How can a small helical protein cover a surface that is both oily and charged? This site, on an ATP-grasp domain-containing protein from Pseudomonadota, mixes tryptophans and leucines, which favor burial, with lysines, arginine and glutamate, which need water or an opposite charge.

Target sequence: MITKIPVVVVGGSANALGVLRSLPHCDLHLLCDSEQAPAWHSRWGQKHRSTDTKAPTVVDELMQLASRVSGGKPVLLLTEEKTVVQVSAARERLAPFYHFVFCDPAMLLALQSKSGFQQLANQVGAAIPQGRILTKLGDLALIEDLNYPCVFKPLEQNEAYGRRFKKAYKVGSAAEVASLYPAIAAVMPQMIVQEWLEGADSDIYFCLAYFDAQGKLVSSFTGRKIRSWPLQVGGTASCTAAPEAAAELTEKTVKFCQAIGYIGQMGMEFKYDAHRGGFYMIEPTVGRTDYQHEIATLAGNNVLAAMVDSLAGKPLVHAAAPQNTFSKKVVWYDEIADANALANGGSNVLFLDYQRVAAVWRWSDPTPGLMSLWRRLKRKLS

Starting minibinder: MKEKLLDIIKEIYEMAKEFLPGDKELEEMYEEGKELIRNSDDDQKELLAELQAILDMMKAQRR

All structures and outcomes here are model predictions, not experimental results. Each mutant is built on and compared with the reference, the best design so far. The binder has 63 residues, so numbers in the 300s always belong to the target.

Problem: Do A16I and E32D improve complementarity with the target?

Solution: No, predicted binding worsens. In the first helix, Ile16 keeps alanine's contact with Leu370 and adds Trp361 and Pro366. In the second, the shorter Asp32 loses the salt bridge to Lys378, and Leu36 leaves Leu381. The added packing does not make this pair worth keeping.

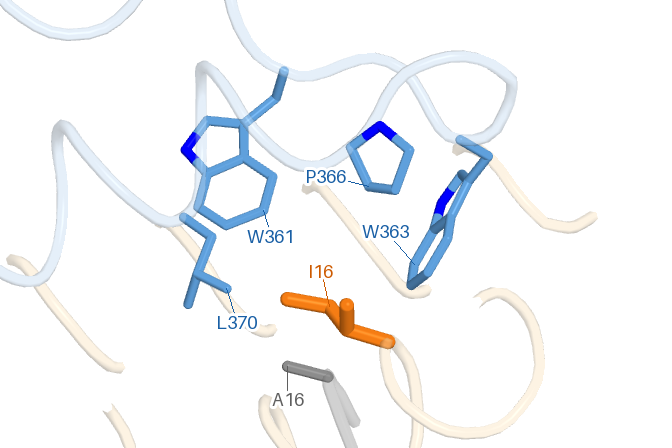
A16I, with the old side chain gray, the new one orange, and target Trp361, Trp363, Pro366 and Leu370 blue. Here and below, any dashes link polar atoms that lie close in one sampled model; the text follows the consensus of the predictions, so the two can differ.

Problem: Do I12T, E50M and M57L sacrifice binding strength?

Solution: Yes, much predicted strength is lost. In the reference, Ile12 touches Leu373, Glu50 pairs with Arg376, and Met57 lies against Tyr333, Ala358 and Trp361. The mutant cannot be placed reliably, but losing a charge and some nonpolar surface may both hurt.

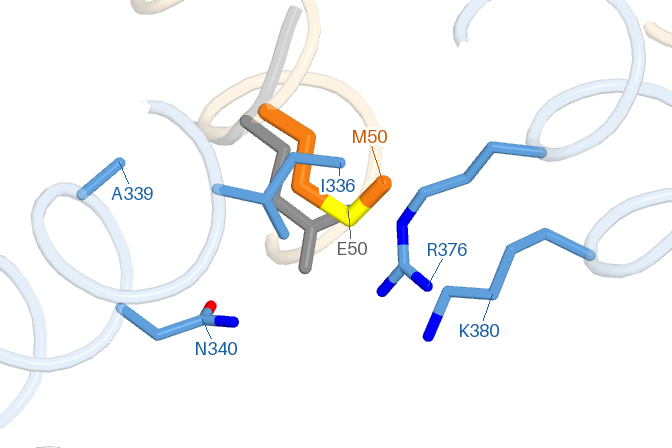
E50M, overlaid on the reference pose, near target Ile336, Arg376 and Lys380.

Problem: Should L47A and Q61N go into affinity maturation?

Solution: No, they seem to undermine modelled binding. Leu47, in the third helix, covers Leu377, Lys380 and Leu381, whereas Gln61 only grazes the region around Trp361. Alanine probably leaves a gap, though the mutant's position is uncertain.

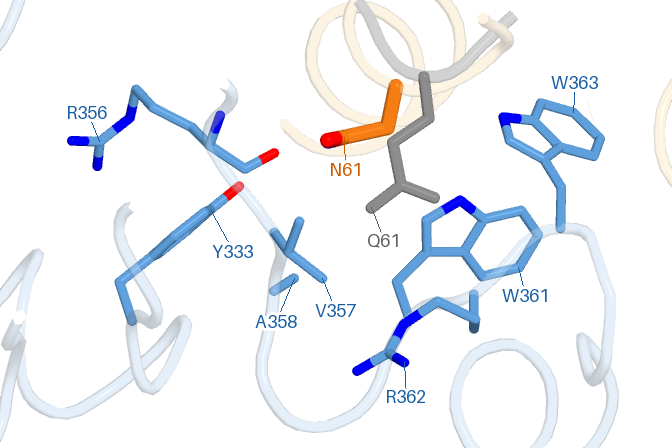
Q61N near target Tyr333, Ala358, Trp361 and Trp363.

Problem: Is binding enhanced by E32S with E50Q?

Solution: No, it is predicted to diminish. The reference's Glu32 and Glu50 form salt bridges with Lys378 and Arg376, which neutral replacements cannot do. That is a plausible cost, but there is no dependable mutant structure to confirm it.

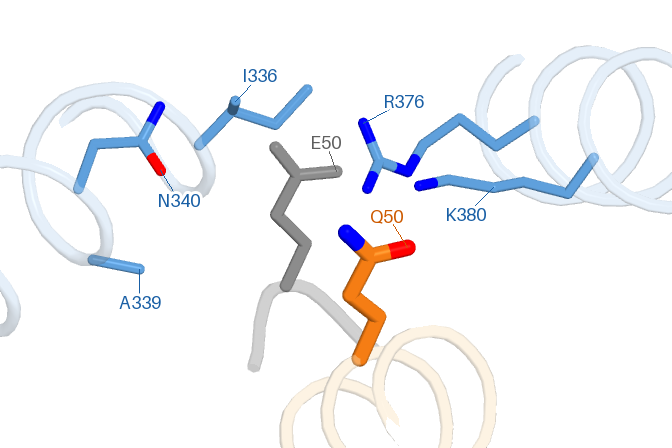
E50Q near target Ile336, Arg376 and Lys380.

Problem: Would the binder bind better or worse after Q44L and M58Q?

Solution: Worse, according to the prediction. Loop residue Gln44 rests on Leu381, while Met58 lies against Trp361 and Trp363. A polar amide may suit those rings less well, although the new contacts are unresolved.

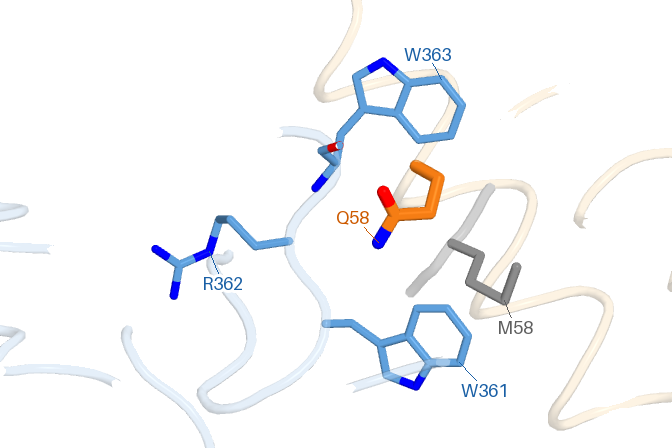
M58Q beside target Trp361, Arg362 and Trp363.

Problem: How does binding shift, if at all, with M15W and I37R?

Solution: Predicted binding shifts sharply downward, and the starting design remains the reference. There, Met15 meets Trp363 and Ile37 meets Leu381. No trustworthy arrangement emerges for the mutant; a bulky ring might crowd the first contact, and a charge might spoil the second.

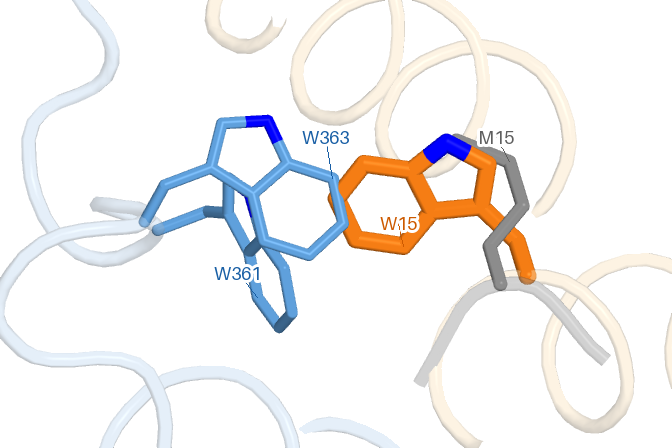
M15W, overlaid on the reference pose, beside target Trp361 and Trp363.

Problem: Do F19Y, E25L and E32D improve the fit at the interface?

Solution: Yes, predicted binding improves, and this mutant becomes the reference. Tyr19 preserves the aromatic contact with Trp363. Leu25 settles against Met371, which glutamate only brushes, and Asp32 trades the Lys378 salt bridge for contact with Trp374. Ser40 leaves Leu381. A nonpolar neighbor for Met371 plausibly helps, but no substitution can be credited alone.

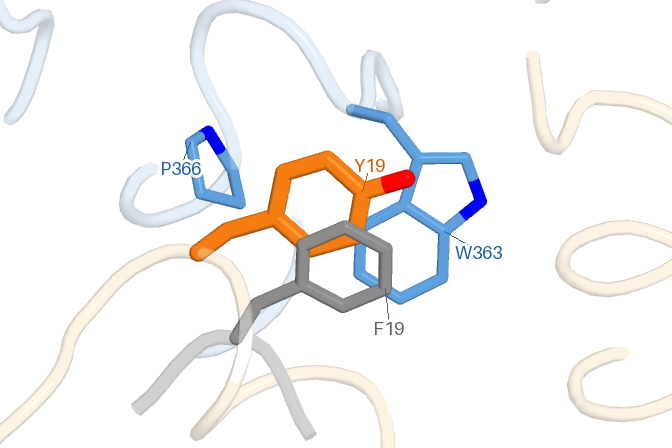
F19Y beside target Trp363 and Pro366.

Problem: Do L20A, L26F and Y30K cost binding strength?

Solution: Yes, the computed loss is large. In the reference, Leu20 sits against Pro366, Leu26 skims Leu370, and Tyr30 has no lasting target contact. The mutant's placement is unreliable; it may lose loop packing or disturb the binder's own fold.

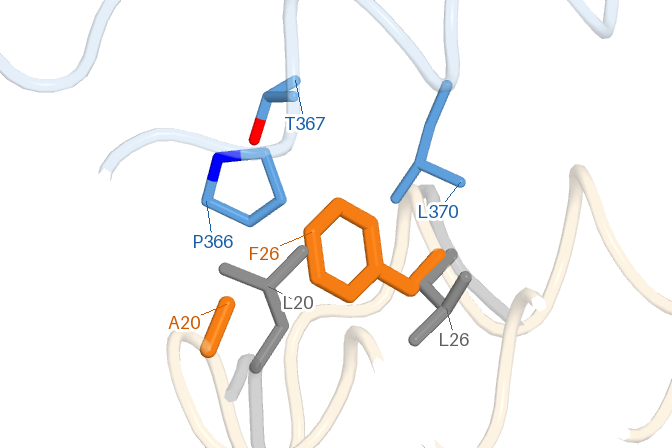
L26F and L20A near target Pro366, Thr367 and Leu370.

Problem: Should D41P and M58R be carried into affinity maturation?

Solution: No, together they seem to weaken predicted binding. Loop position 41 stays off the target. Arg58 keeps methionine's contacts with Trp361 and Trp363, including the backbone hydrogen bond to the latter. Ile9 gains Trp374 and Ser40 regains Leu381, while Asp32 loses Trp374 and Met57 loses Trp361. These trades do not clearly explain the decline.

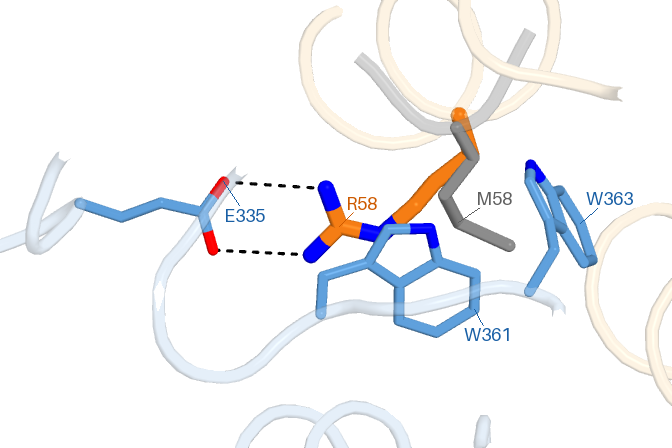
M58R near target Glu335, Trp361 and Trp363.

Problem: Is binding enhanced in the M29Y, I37W and R63N mutant?

Solution: No, it is expected to fall greatly. The reference's Met29 nestles among Leu370, Met371 and Trp374, while Ile37 hardly reaches Leu381 and Arg63 has no stable partner. Rigid tyrosine may fit less well than flexible methionine, but without a reliable complex this is conjecture.

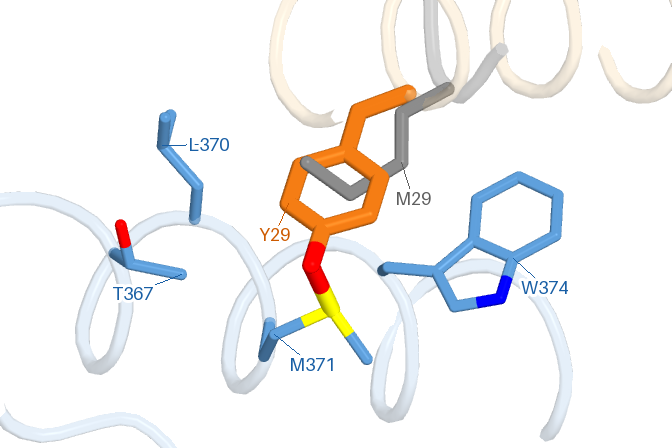
M29Y among target Thr367, Leu370, Met371 and Trp374.

Problem: Is binding better or worse after Y19N and R63M?

Solution: Worse, as modelled. Asn19 still touches Trp363, hydrogen-bonds to its backbone and reaches Ser364; position 63 stays free. The first helix gains other contacts near Trp363, but Ile12 loses Leu373, Ala16 loses Leu370, and Leu47 loses Lys380. The new hydrogen bonding may not repay the lost ring and helix packing.

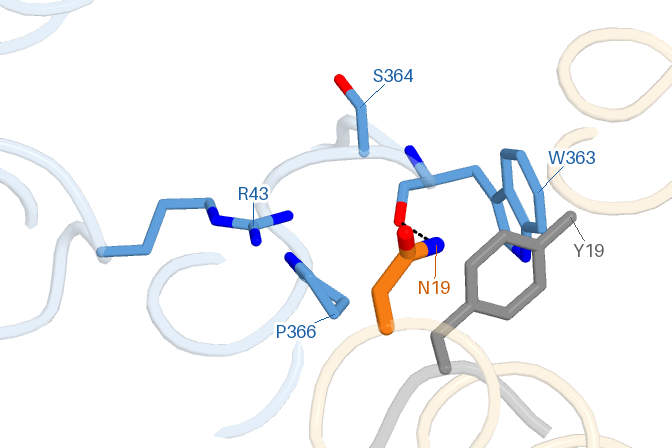
Y19N near target Arg43, Trp363, Ser364 and Pro366.

Problem: Which way, if any, does binding move with Y19W, G33R and R63L?

Solution: It moves downward in the prediction. Trp19 adds Pro366 to its Trp363 contact, and Leu63 stays free. Where Gly33 scarcely reaches the target, Arg33 lies along Trp374, Leu377 and Lys378 and bonds to the Trp374 backbone. Gln61 also bonds to Trp361. However, Met58 loses its packing and hydrogen bond with Trp363, and Asp32 leaves Trp374, losses that may outweigh the gains.

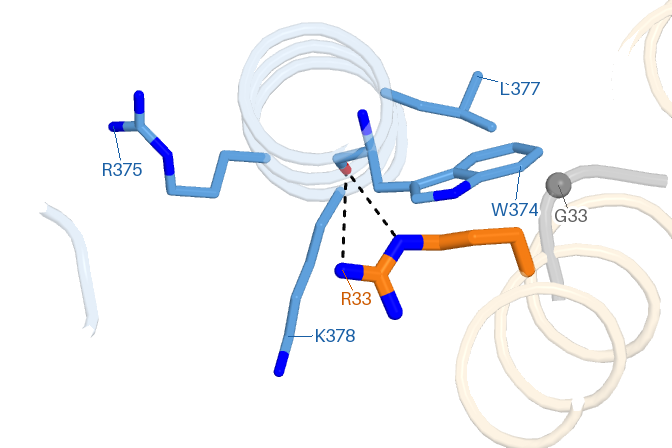
G33R beside target Trp374, Leu377 and Lys378.

Problem: Do L36I and E50G make the interface more complementary?

Solution: No, predicted binding worsens greatly. In the reference, Leu36 touches Lys378 and Leu381, and Glu50 pairs with Lys380. Glycine removes that charge and tends to loosen helices, while isoleucine branches closer to the backbone. Either could matter, as the mutant's docking is unresolved.

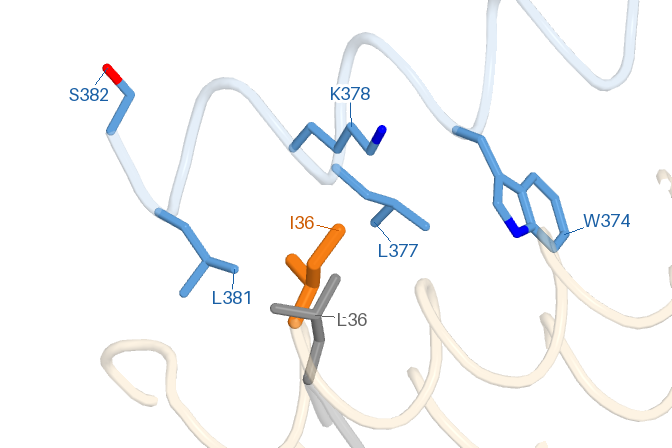
L36I near target Leu377, Lys378 and Leu381.

Problem: Do G33S and M58R sacrifice binding strength?

Solution: No, predicted strength improves greatly, giving a new reference. Ser33, like glycine, only brushes Trp374 and Leu377. Arg58 keeps the Trp361 contact and the backbone hydrogen bond to Trp363, and adds a salt bridge to Glu335. Asp32 hydrogen-bonds to Trp374, Gln61 to Tyr333, and Leu36 reaches Leu377, though Met57 leaves Trp361. The bridge may help, but M58R paired with D41P lacks it and fares worse, so context appears to matter.

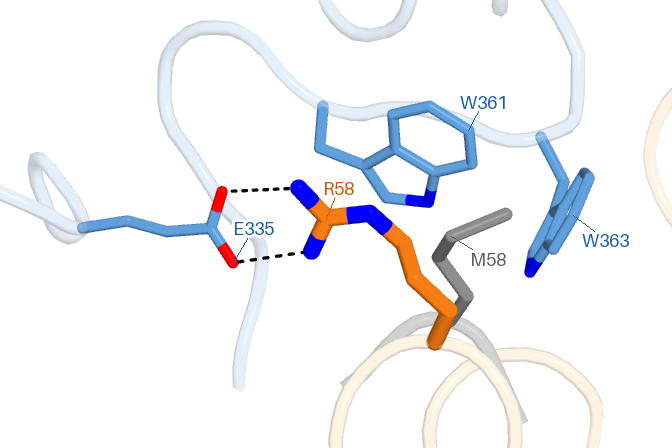
M58R with target Glu335, Trp361 and Trp363.

Problem: Do D41P and L51M belong in affinity maturation?

Solution: Yes, they seem to boost predicted binding, and both join the reference. Leu51 touches Leu377, whereas Met51 spans Leu373 and Leu377, as Ile12 gives up Leu373. Methionine's flexible reach plausibly suits these leucines. Position 41 still has no steady target contact, though proline could act by stiffening its loop.

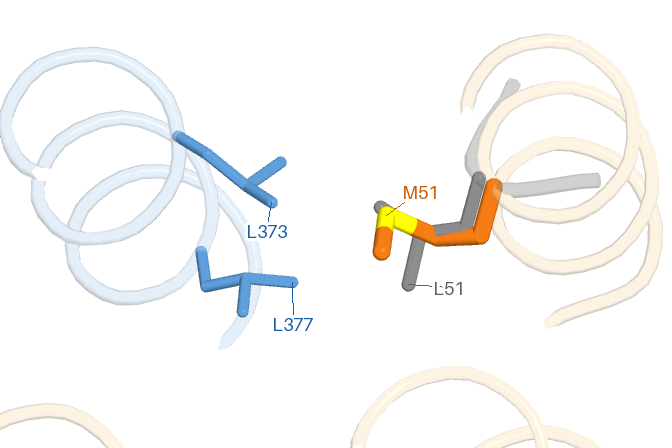
L51M beside target Leu373 and Leu377.

Problem: Is binding enhanced by I9F, Q44R and E50D?

Solution: No, it is predicted to drop steeply. In the reference, Ile9 grazes Leu377, Gln44 meets Leu381, and Glu50 bridges Arg376 and Lys380. Aspartate keeps the charge but may fall short of those partners. With combined substitutions and no credible placement, the cause stays open.

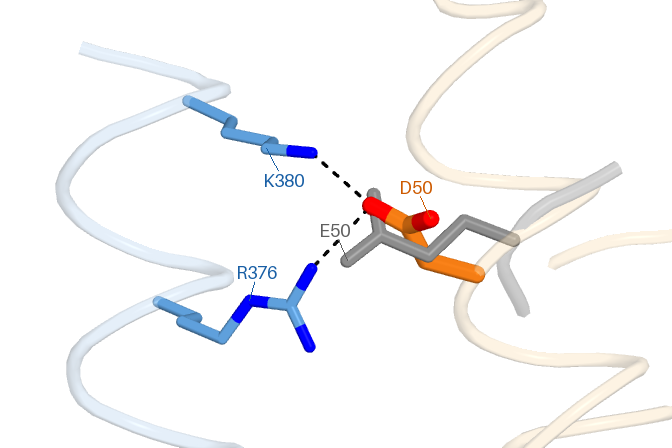
E50D near target Arg376 and Lys380.

The best design carries F19Y, E25L, E32D, G33S, D41P, L51M and M58R, and is predicted to bind far better than the start, with a confidently modelled interface.

Final sequence: MKEKLLDIIKEIYEMAKEYLPGDKLLEEMYEDSKELIRNSPDDQKELLAEMQAILDMRKAQRR

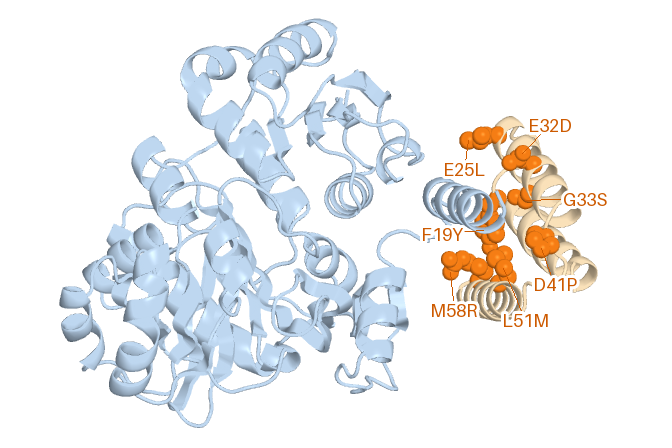
The final complex, with the target pale blue, the binder pale orange, and side chains that differ from the start as orange spheres.

For this target, the predictions favor nonpolar side chains along the helix from Leu370 to Leu381, supplied by binder Ala16, Leu25, Met29, Leu36, Leu47 and Met51. They also favor Met15 and Tyr19 against Trp363, and Leu20 against Pro366. Polar partners complete the interface: Glu50 for Arg376 and Lys380, Asp32 for Trp374, Gln61 for Trp361, and Arg58, accompanied by Ser33, for Glu335.

They disfavor mutants that replace Glu50, trim Leu20 or Leu47 to alanine, or put large rings at positions 15 or 29, as well as added contacts that come at the expense of position 58's hold on Trp363. Because every mutant combines substitutions, each single-position preference remains an inference.